Mutating a minibinder against RNA polymerase III subunit C25

Target, RNA polymerase III subunit C25 from Viridiplantae: MFNLVTIEDTIRIPPHNLSLPLVEAIKLQIQSLFFDKVIKDQGLVITLYDICSVEGGFVFPGDGAPTYKVEFRLVMFKPFIGEVLVGKLKKCDKSGLYLSLGFFEDIHVPEHLLQQPSRFDEEENLWVWSYNENDMFMDLEEEVRFRVEHVKYPPIPVEQDNNAKPFAPMEMTALINADGLGLVSWWS

Starting binder: QSERDQEEEEREFAEILIDILEDFIEQVIRFEKFIREILKRRDSDSGDYDYDDEDEDAERFLREYLKFFLKRFERLLALLEFIIELLERNQ

Here is the predicted structure of the unmutated complex.
Amino acid sequence: MFNLVTIEDTIRIPPHNLSLPLVEAIKLQIQSLFFDKVIKDQGLVITLYDICSVEGGFVFPGDGAPTYKVEFRLVMFKPFIGEVLVGKLKKCDKSGLYLSLGFFEDIHVPEHLLQQPSRFDEEENLWVWSYNENDMFMDLEEEVRFRVEHVKYPPIPVEQDNNAKPFAPMEMTALINADGLGLVSWWS
Amino acid sequence: QSERDQEEEEREFAEILIDILEDFIEQVIRFEKFIREILKRRDSDSGDYDYDDEDEDAERFLREYLKFFLKRFERLLALLEFIIELLERNQ
Repeated sequence: MFNLVTIEDTIRIPPHNLSLPLVEAIKLQIQSLFFDKVIKDQGLVITLYDICSVEGGFVFPGDGAPTYKVEFRLVMFKPFIGEVLVGKLKKCDKSGLYLSLGFFEDIHVPEHLLQQPSRFDEEENLWVWSYNENDMFMDLEEEVRFRVEHVKYPPIPVEQDNNAKPFAPMEMTALINADGLGLVSWWS
Repeated sequence: QSERDQEEEEREFAEILIDILEDFIEQVIRFEKFIREILKRRDSDSGDYDYDDEDEDAERFLREYLKFFLKRFERLLALLEFIIELLERNQ
């Protein structure tokens, strides 16, 4: 789920950070470059863990800002296929459920991976599982136990429409259609 | 066996996150104090005719720095919450 990744990169220190101590300026720049980024097939960057080494800065002719060769470690979130997690139900629509872990929110349970039989109630805008003659509503903000079905890293769009759709560089498909999965309250 | 090892790794990671959060808070406090000292000195010295935009630049830099710190801080808190919930489920 969480692991450390070692990165070696050249880090340019912008002029507005030059008043900071060198190590602090490098940390801030790394966080600015990597915060909330996804590294394909390695997962979501959570935070800088530490700096392993800094090699002397150089300034290109015509550039007023120094560049350093830095070796550093990042904390990564990479979900495993088959892993069981608990998140919160944030949204429902006809396509399924949208869950959140708080720090990661691109989690979708498609309708065919819900408990069967389930239906989307358009009056409540909620999914409902029919179990033993009872309607089990999937209420918003409830805790949902799910299994990771698939994780994909869509390619970065070449061109985008003017409507500014959010790009999701890491997408998780989850399932709840197995015993003990779904709303945590269903199994207590 | 692997479940006990996984739970122990999660505890160690939660402690690391707490330490990172404490460091972030200390950095924000020190930086905020530094900027406020600069602004306080200028307010006591400057008259009505200070055309230097250094005060506005310092305030804008402080606001942007604090906004970025707050985003990272909120993310780390959400992650710590998640790790604590994982540890509670393993009990």

All structures and binding outcomes described here were predicted by computer, not measured.

Candidate 1. Predicted affinity after Phe13Leu, Phe31His and Arg75Ile stood below that of the parent, the starting binder. Phe13 had rested on the target's Phe2 and Val75, and Phe31 on its Leu20. Arg75 had lain against target Phe35, forming a salt bridge with Asp36 and a hydrogen bond to the Val45 backbone. Isoleucine can make neither bond, but the variant could not be placed reliably, so the cause remained open.

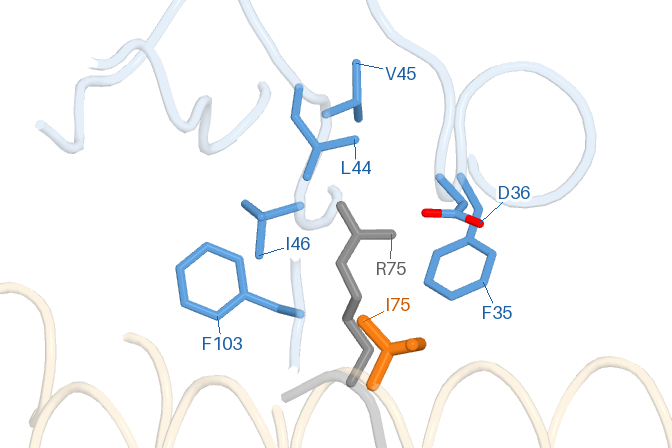
Arg75Ile near target Phe35, Asp36 and Val45, with the old side chain gray, the new one orange and target residues blue. Here and below, any dashes link polar atoms that lie close in one sampled model; the text follows the consensus of the predictions, so the two can differ.

Candidate 2. Phe68Asp, Arg72Gln and Arg89Asn marked a regression in predicted binding. Phe68 had covered the target's Gln31, Ser32 and Phe35, Arg72 its Gln31 and Phe35, and Arg89 its Val86. No dependable pose emerged. Replacing a ring with a charge beside target Phe35 was plausibly costly.

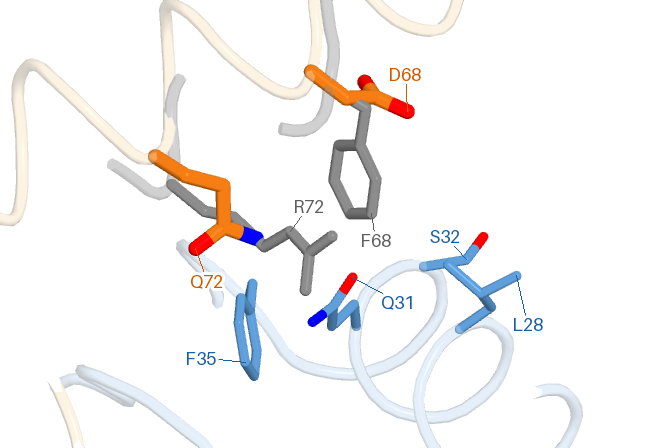
Arg72Gln and Phe68Asp near target Gln31, Ser32 and Phe35.

Candidate 3. With Phe24Tyr, Arg75Leu and Phe82Gln, predicted binding moved downward. Phe24 had only grazed target Gln31, whereas Phe82 had sat among the target's Met1, Phe2, Leu101 and Phe103. Polar glutamine probably suited that oily patch poorly, though Arg75's polar bonds were also forfeited and the pose was uncertain.

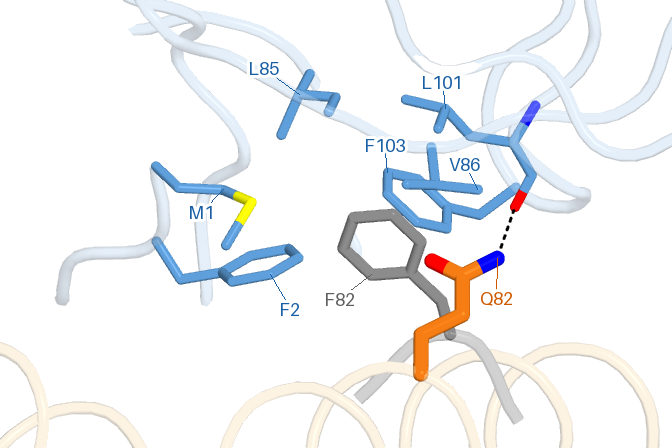
Phe82Gln near target Met1, Phe2, Leu101 and Phe103.

Candidate 4. Phe13Gly, Tyr65Arg and Lys71Trp greatly lowered predicted affinity and left no credible pose. Glycine removed the ring that had met target Phe2 and Val75, and it tends to destabilize helices. Arginine put a charge where Tyr65 had leaned on target Leu28, and tryptophan added bulk where Lys71 had met target Phe35. Any of these could have hurt.

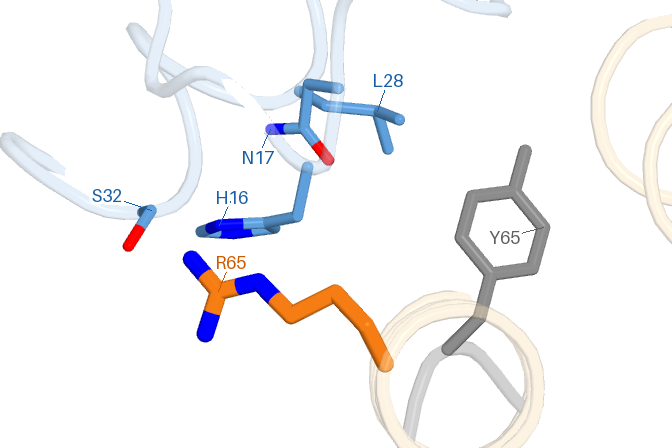
Tyr65Arg near target His16, Asn17 and Leu28.

Candidate 5. The modelled grip of the Phe13Tyr, Phe31Trp and Leu79Arg variant loosened. Its placement was unresolved, but Leu79 had nestled against the target's Phe2, Ile46 and Phe103. Burying a charge there seemed a likelier problem than the two aromatic exchanges.

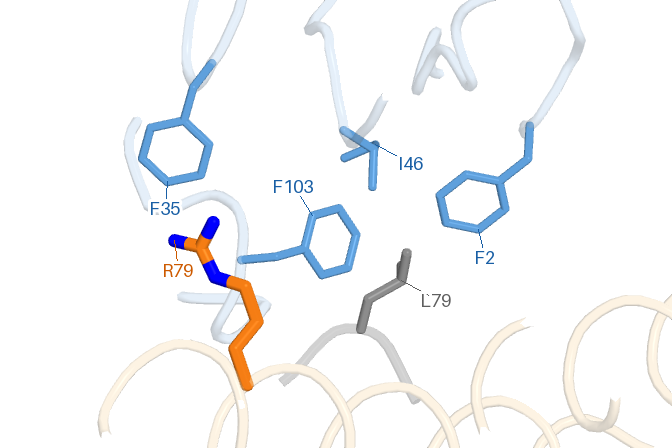
Leu79Arg, overlaid on the parent's pose, near target Phe2, Ile46 and Phe103.

Candidate 6. The Asp57Ser, Arg75Phe and Leu79Val variant showed far better predicted binding and became the parent. Phe75 gave up arginine's polar bonds but spanned the target's Phe35, Ile46 and Phe103. Val79 kept leucine's partners, and position 57 made no lasting contact before or after. Binder Arg72 gained a hydrogen bond to target Gln31 and binder Leu76 reached target Ile46, while binder Ala78 left target Gly102. A ring at 75 may have filled this hydrophobic patch better than the earlier isoleucine or leucine could, although each came with other mutations.

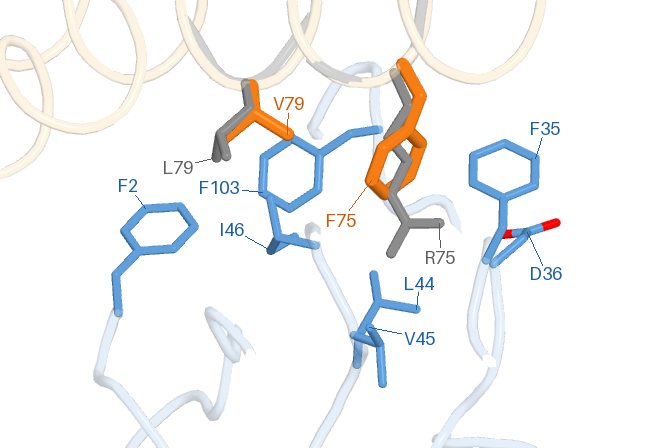
Arg75Phe and Leu79Val near target Phe2, Phe35, Ile46 and Phe103.

Candidate 7. Predicted affinity after Phe31Met, Phe61Glu and Phe68Asp fell below the parent's. The three rings had touched the target's Leu20, His16 and Gln31–Ser32–Phe35 patch, respectively, and no replacement held a contact. The binder shifted, gaining target Leu44 and Gly102 but losing other packing on its Leu28, Thr47 and Tyr49. The rings may together have anchored the pose.

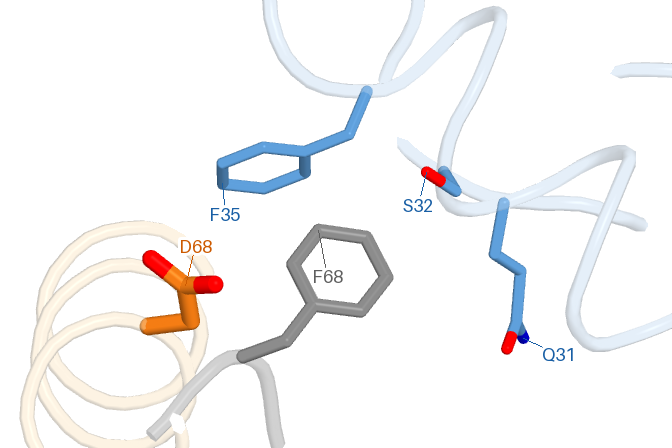
Phe68Asp near target Gln31, Ser32 and Phe35.

Candidate 8. Arg30Ala, Phe61Tyr and Arg72Met brought a large regression in predicted binding. The parent's Arg30 had formed a salt bridge with target Glu24, its Phe61 had met target His16, and its Arg72 had hydrogen-bonded to target Gln31. Alanine and methionine cannot make those bonds, but without a trustworthy pose the size of the drop went unexplained.

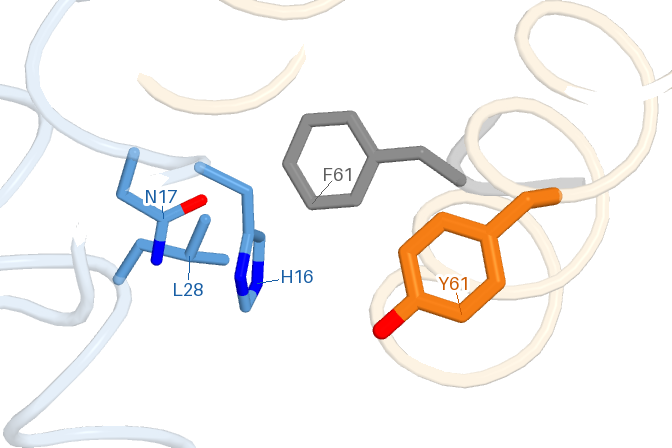
Phe61Tyr, overlaid on the parent's pose, near target His16, Asn17 and Leu28.

Candidate 9. With Glu10Gln, Leu17Met and Arg30Gln, predicted binding moved in neither direction appreciably, and the parent was kept. Gln10 lost a glancing contact with target Met1, and Gln30 lost the bridge to target Glu24. Met17 settled against target Ile46, which leucine had only brushed, and binder Gln27 gained a hydrogen bond to target Gln31. Either the bridge mattered little or these gains offset its loss.

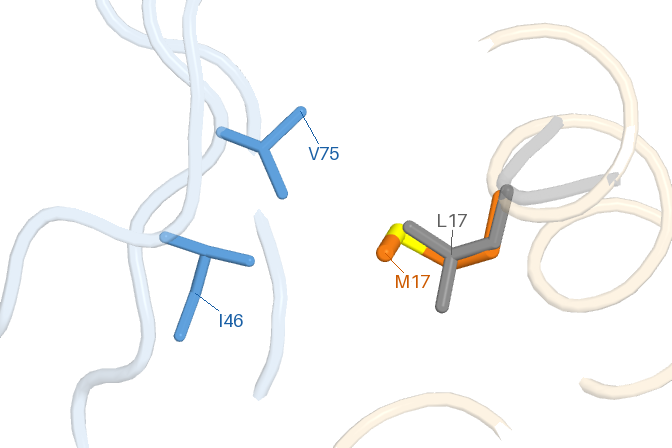
Leu17Met near target Ile46 and Val75.

Candidate 10. Phe34Leu, Leu76Asn and Arg89Asn lowered predicted affinity sharply, leaving the pose undetermined. Phe34 had lain on the target's Ser19 and Leu20, and Leu76 on its Ile46 and Thr47. Arg89 had touched target Val86 and paired with Glu143. Asparagine, short and neutral, probably replaced neither the hydrophobic packing at 76 nor the charge at 89.

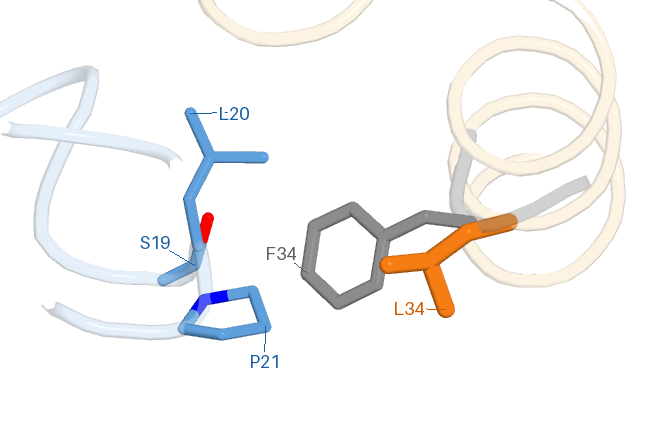
Phe34Leu, overlaid on the parent's pose, near target Ser19, Leu20 and Pro21.

Candidate 11. The modelled grip of the Arg30Asp, Tyr65Lys and Arg89Tyr variant loosened greatly. All three positions let go of their target partners: Glu24, Leu28, and Val86 with Glu143, respectively. The binder moved, also losing contact with target His16 and Ser32 and its hydrogen bond to Gln31. Beyond these losses, Asp30 may have been repelled by target Glu24.

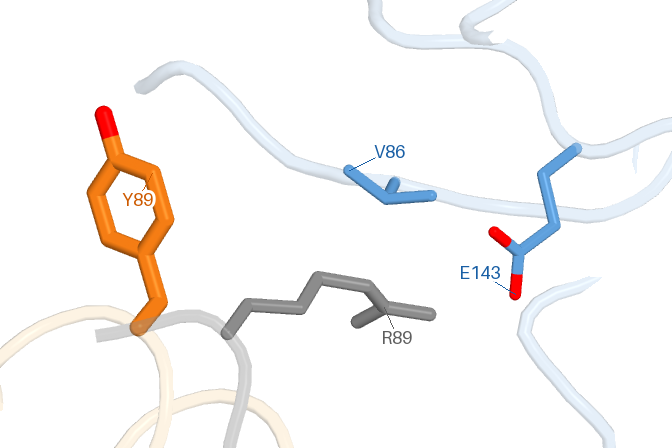
Arg89Tyr near target Val86 and Glu143.

Candidate 12. The Glu10Leu, Arg30Ser and Leu86Gln variant showed much better predicted binding and became the parent. Where glutamate had skimmed target Met1, Leu10 packed against both Met1 and Phe2, and binder Gln6 joined it on Met1. Position 86 left target Met1 for target Val86, with glutamine touching it and hydrogen-bonding to its backbone. Ser30 made no stable contact, so the bridge to target Glu24 appeared dispensable. The new packing and backbone bond plausibly shared the credit.

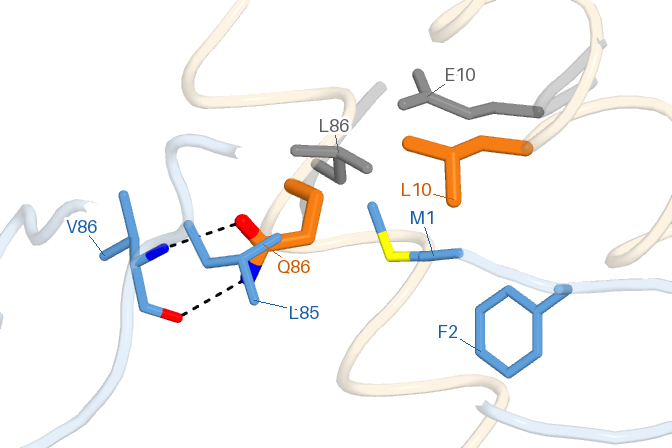
Glu10Leu and Leu86Gln near target Met1, Phe2 and Val86.

Candidate 13. Predicted affinity after Leu10Val, Phe24Tyr and Arg89Asn stood below the parent's. The shorter Val10 lost target Phe2 and scarcely reached Met1, which binder Gln6 also left. Tyr24 made fuller contact with target Gln31. Asn89 stayed on target Val86, trading the Glu143 salt bridge for a hydrogen bond and adding a backbone bond to target Arg145. These additions apparently did not repay the lost packing and charge.

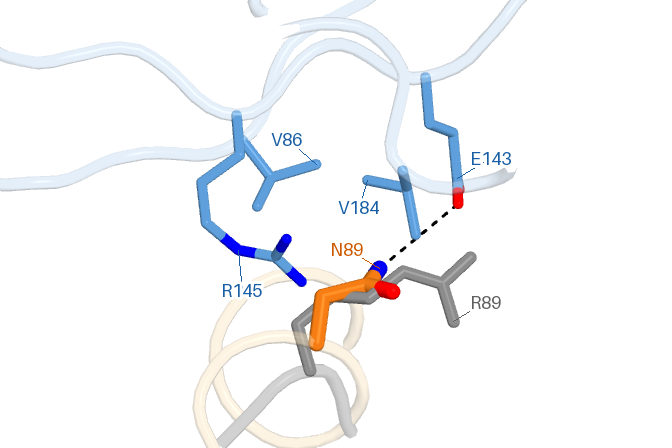
Arg89Asn near target Val86, Glu143 and Arg145.

Candidate 14. Phe34Leu, Phe61Tyr and Arg72Met produced essentially no change in predicted binding, and the parent stayed. Leu34 lost target Ser19 and hardly touched Leu20, Tyr61 kept target His16, and Met72 still lay on target Gln31 and Phe35 without the hydrogen bond. Elsewhere, contacts with target Phe77, Val84 and Arg145 appeared, while binder Gln6 and Phe31 disengaged. Tyr61 and Met72, also present in candidate 8, were thus tolerable in this setting.

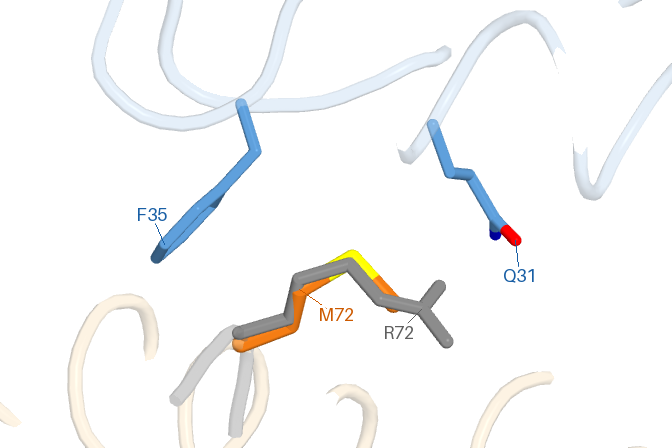
Arg72Met near target Gln31 and Phe35.

Candidate 15. With Lys71Trp, Arg72Asn and Gln86Phe, predicted binding moved steeply downward. Trp71 made only marginal contact with target Phe35, while Asn72 kept Phe35 but lost Gln31. Phe86 abandoned the backbone bond to target Val86 and turned to Met1. The pose shifted, and contacts elsewhere with target Met1, Leu20 and Tyr49 were lost. Larger rings evidently did not guarantee better packing.

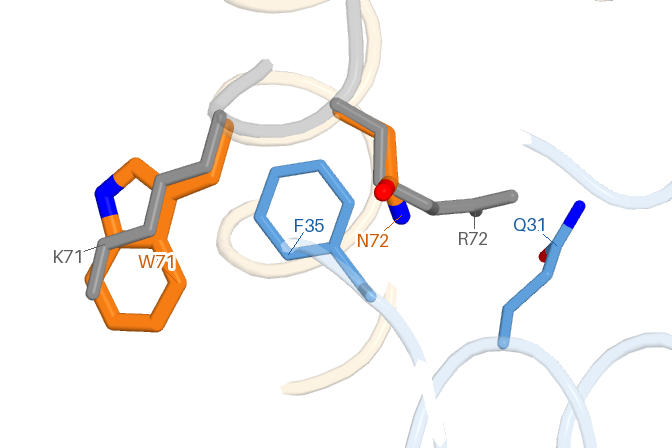
Arg72Asn and Lys71Trp near target Gln31 and Phe35.

Candidate 12 was the best design overall, with a confidently modelled interface and far better predicted binding than the start. It carried Glu10Leu, Arg30Ser, Asp57Ser, Arg75Phe, Leu79Val and Leu86Gln.

Final binder: QSERDQEEELREFAEILIDILEDFIEQVISFEKFIREILKRRDSDSGDYDYDDEDESAERFLREYLKFFLKRFEFLLAVLEFIIEQLERNQ

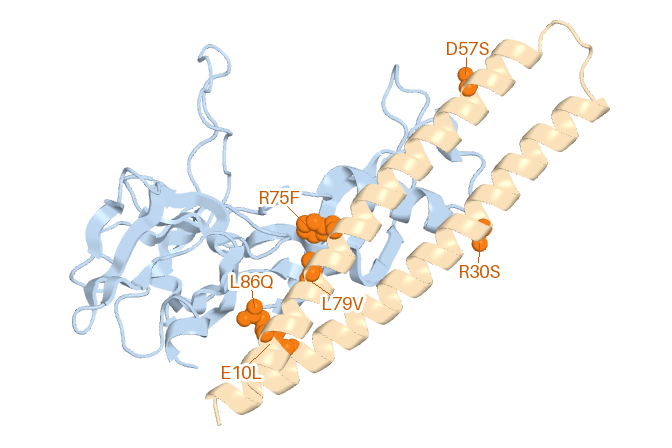
The final complex, with the target pale blue, the binder pale orange and side chains that differ from the start as orange spheres.

Because mutations always came in groups, the preferences at single positions are inferences. The predictions favor a hydrophobic core on the binder's second helix, with Phe75, Leu76, Val79 and Phe82 covering the target's Phe2, Phe35, Ile46 and Phe103. On the first helix, they favor Leu10 and Phe13 against the target's N-terminus, and Ile20 on its Thr47 and Tyr49. Aromatic residues suit binder positions 31, 61, 65 and 68, facing target Leu20, His16, Leu28 and Phe35, respectively.

At the edges, the predictions favor binder Gln86 for the backbone of target Val86, Arg89 for target Glu143, and a long side chain at 72 across target Gln31 and Phe35. Position 30 needs no salt bridge. Changes to avoid, each seen only in variants predicted to bind worse, are charges at binder positions 65, 68 and 79, polar residues at 76 and 82, tryptophan at 71, and the loss of Phe13 or Arg89.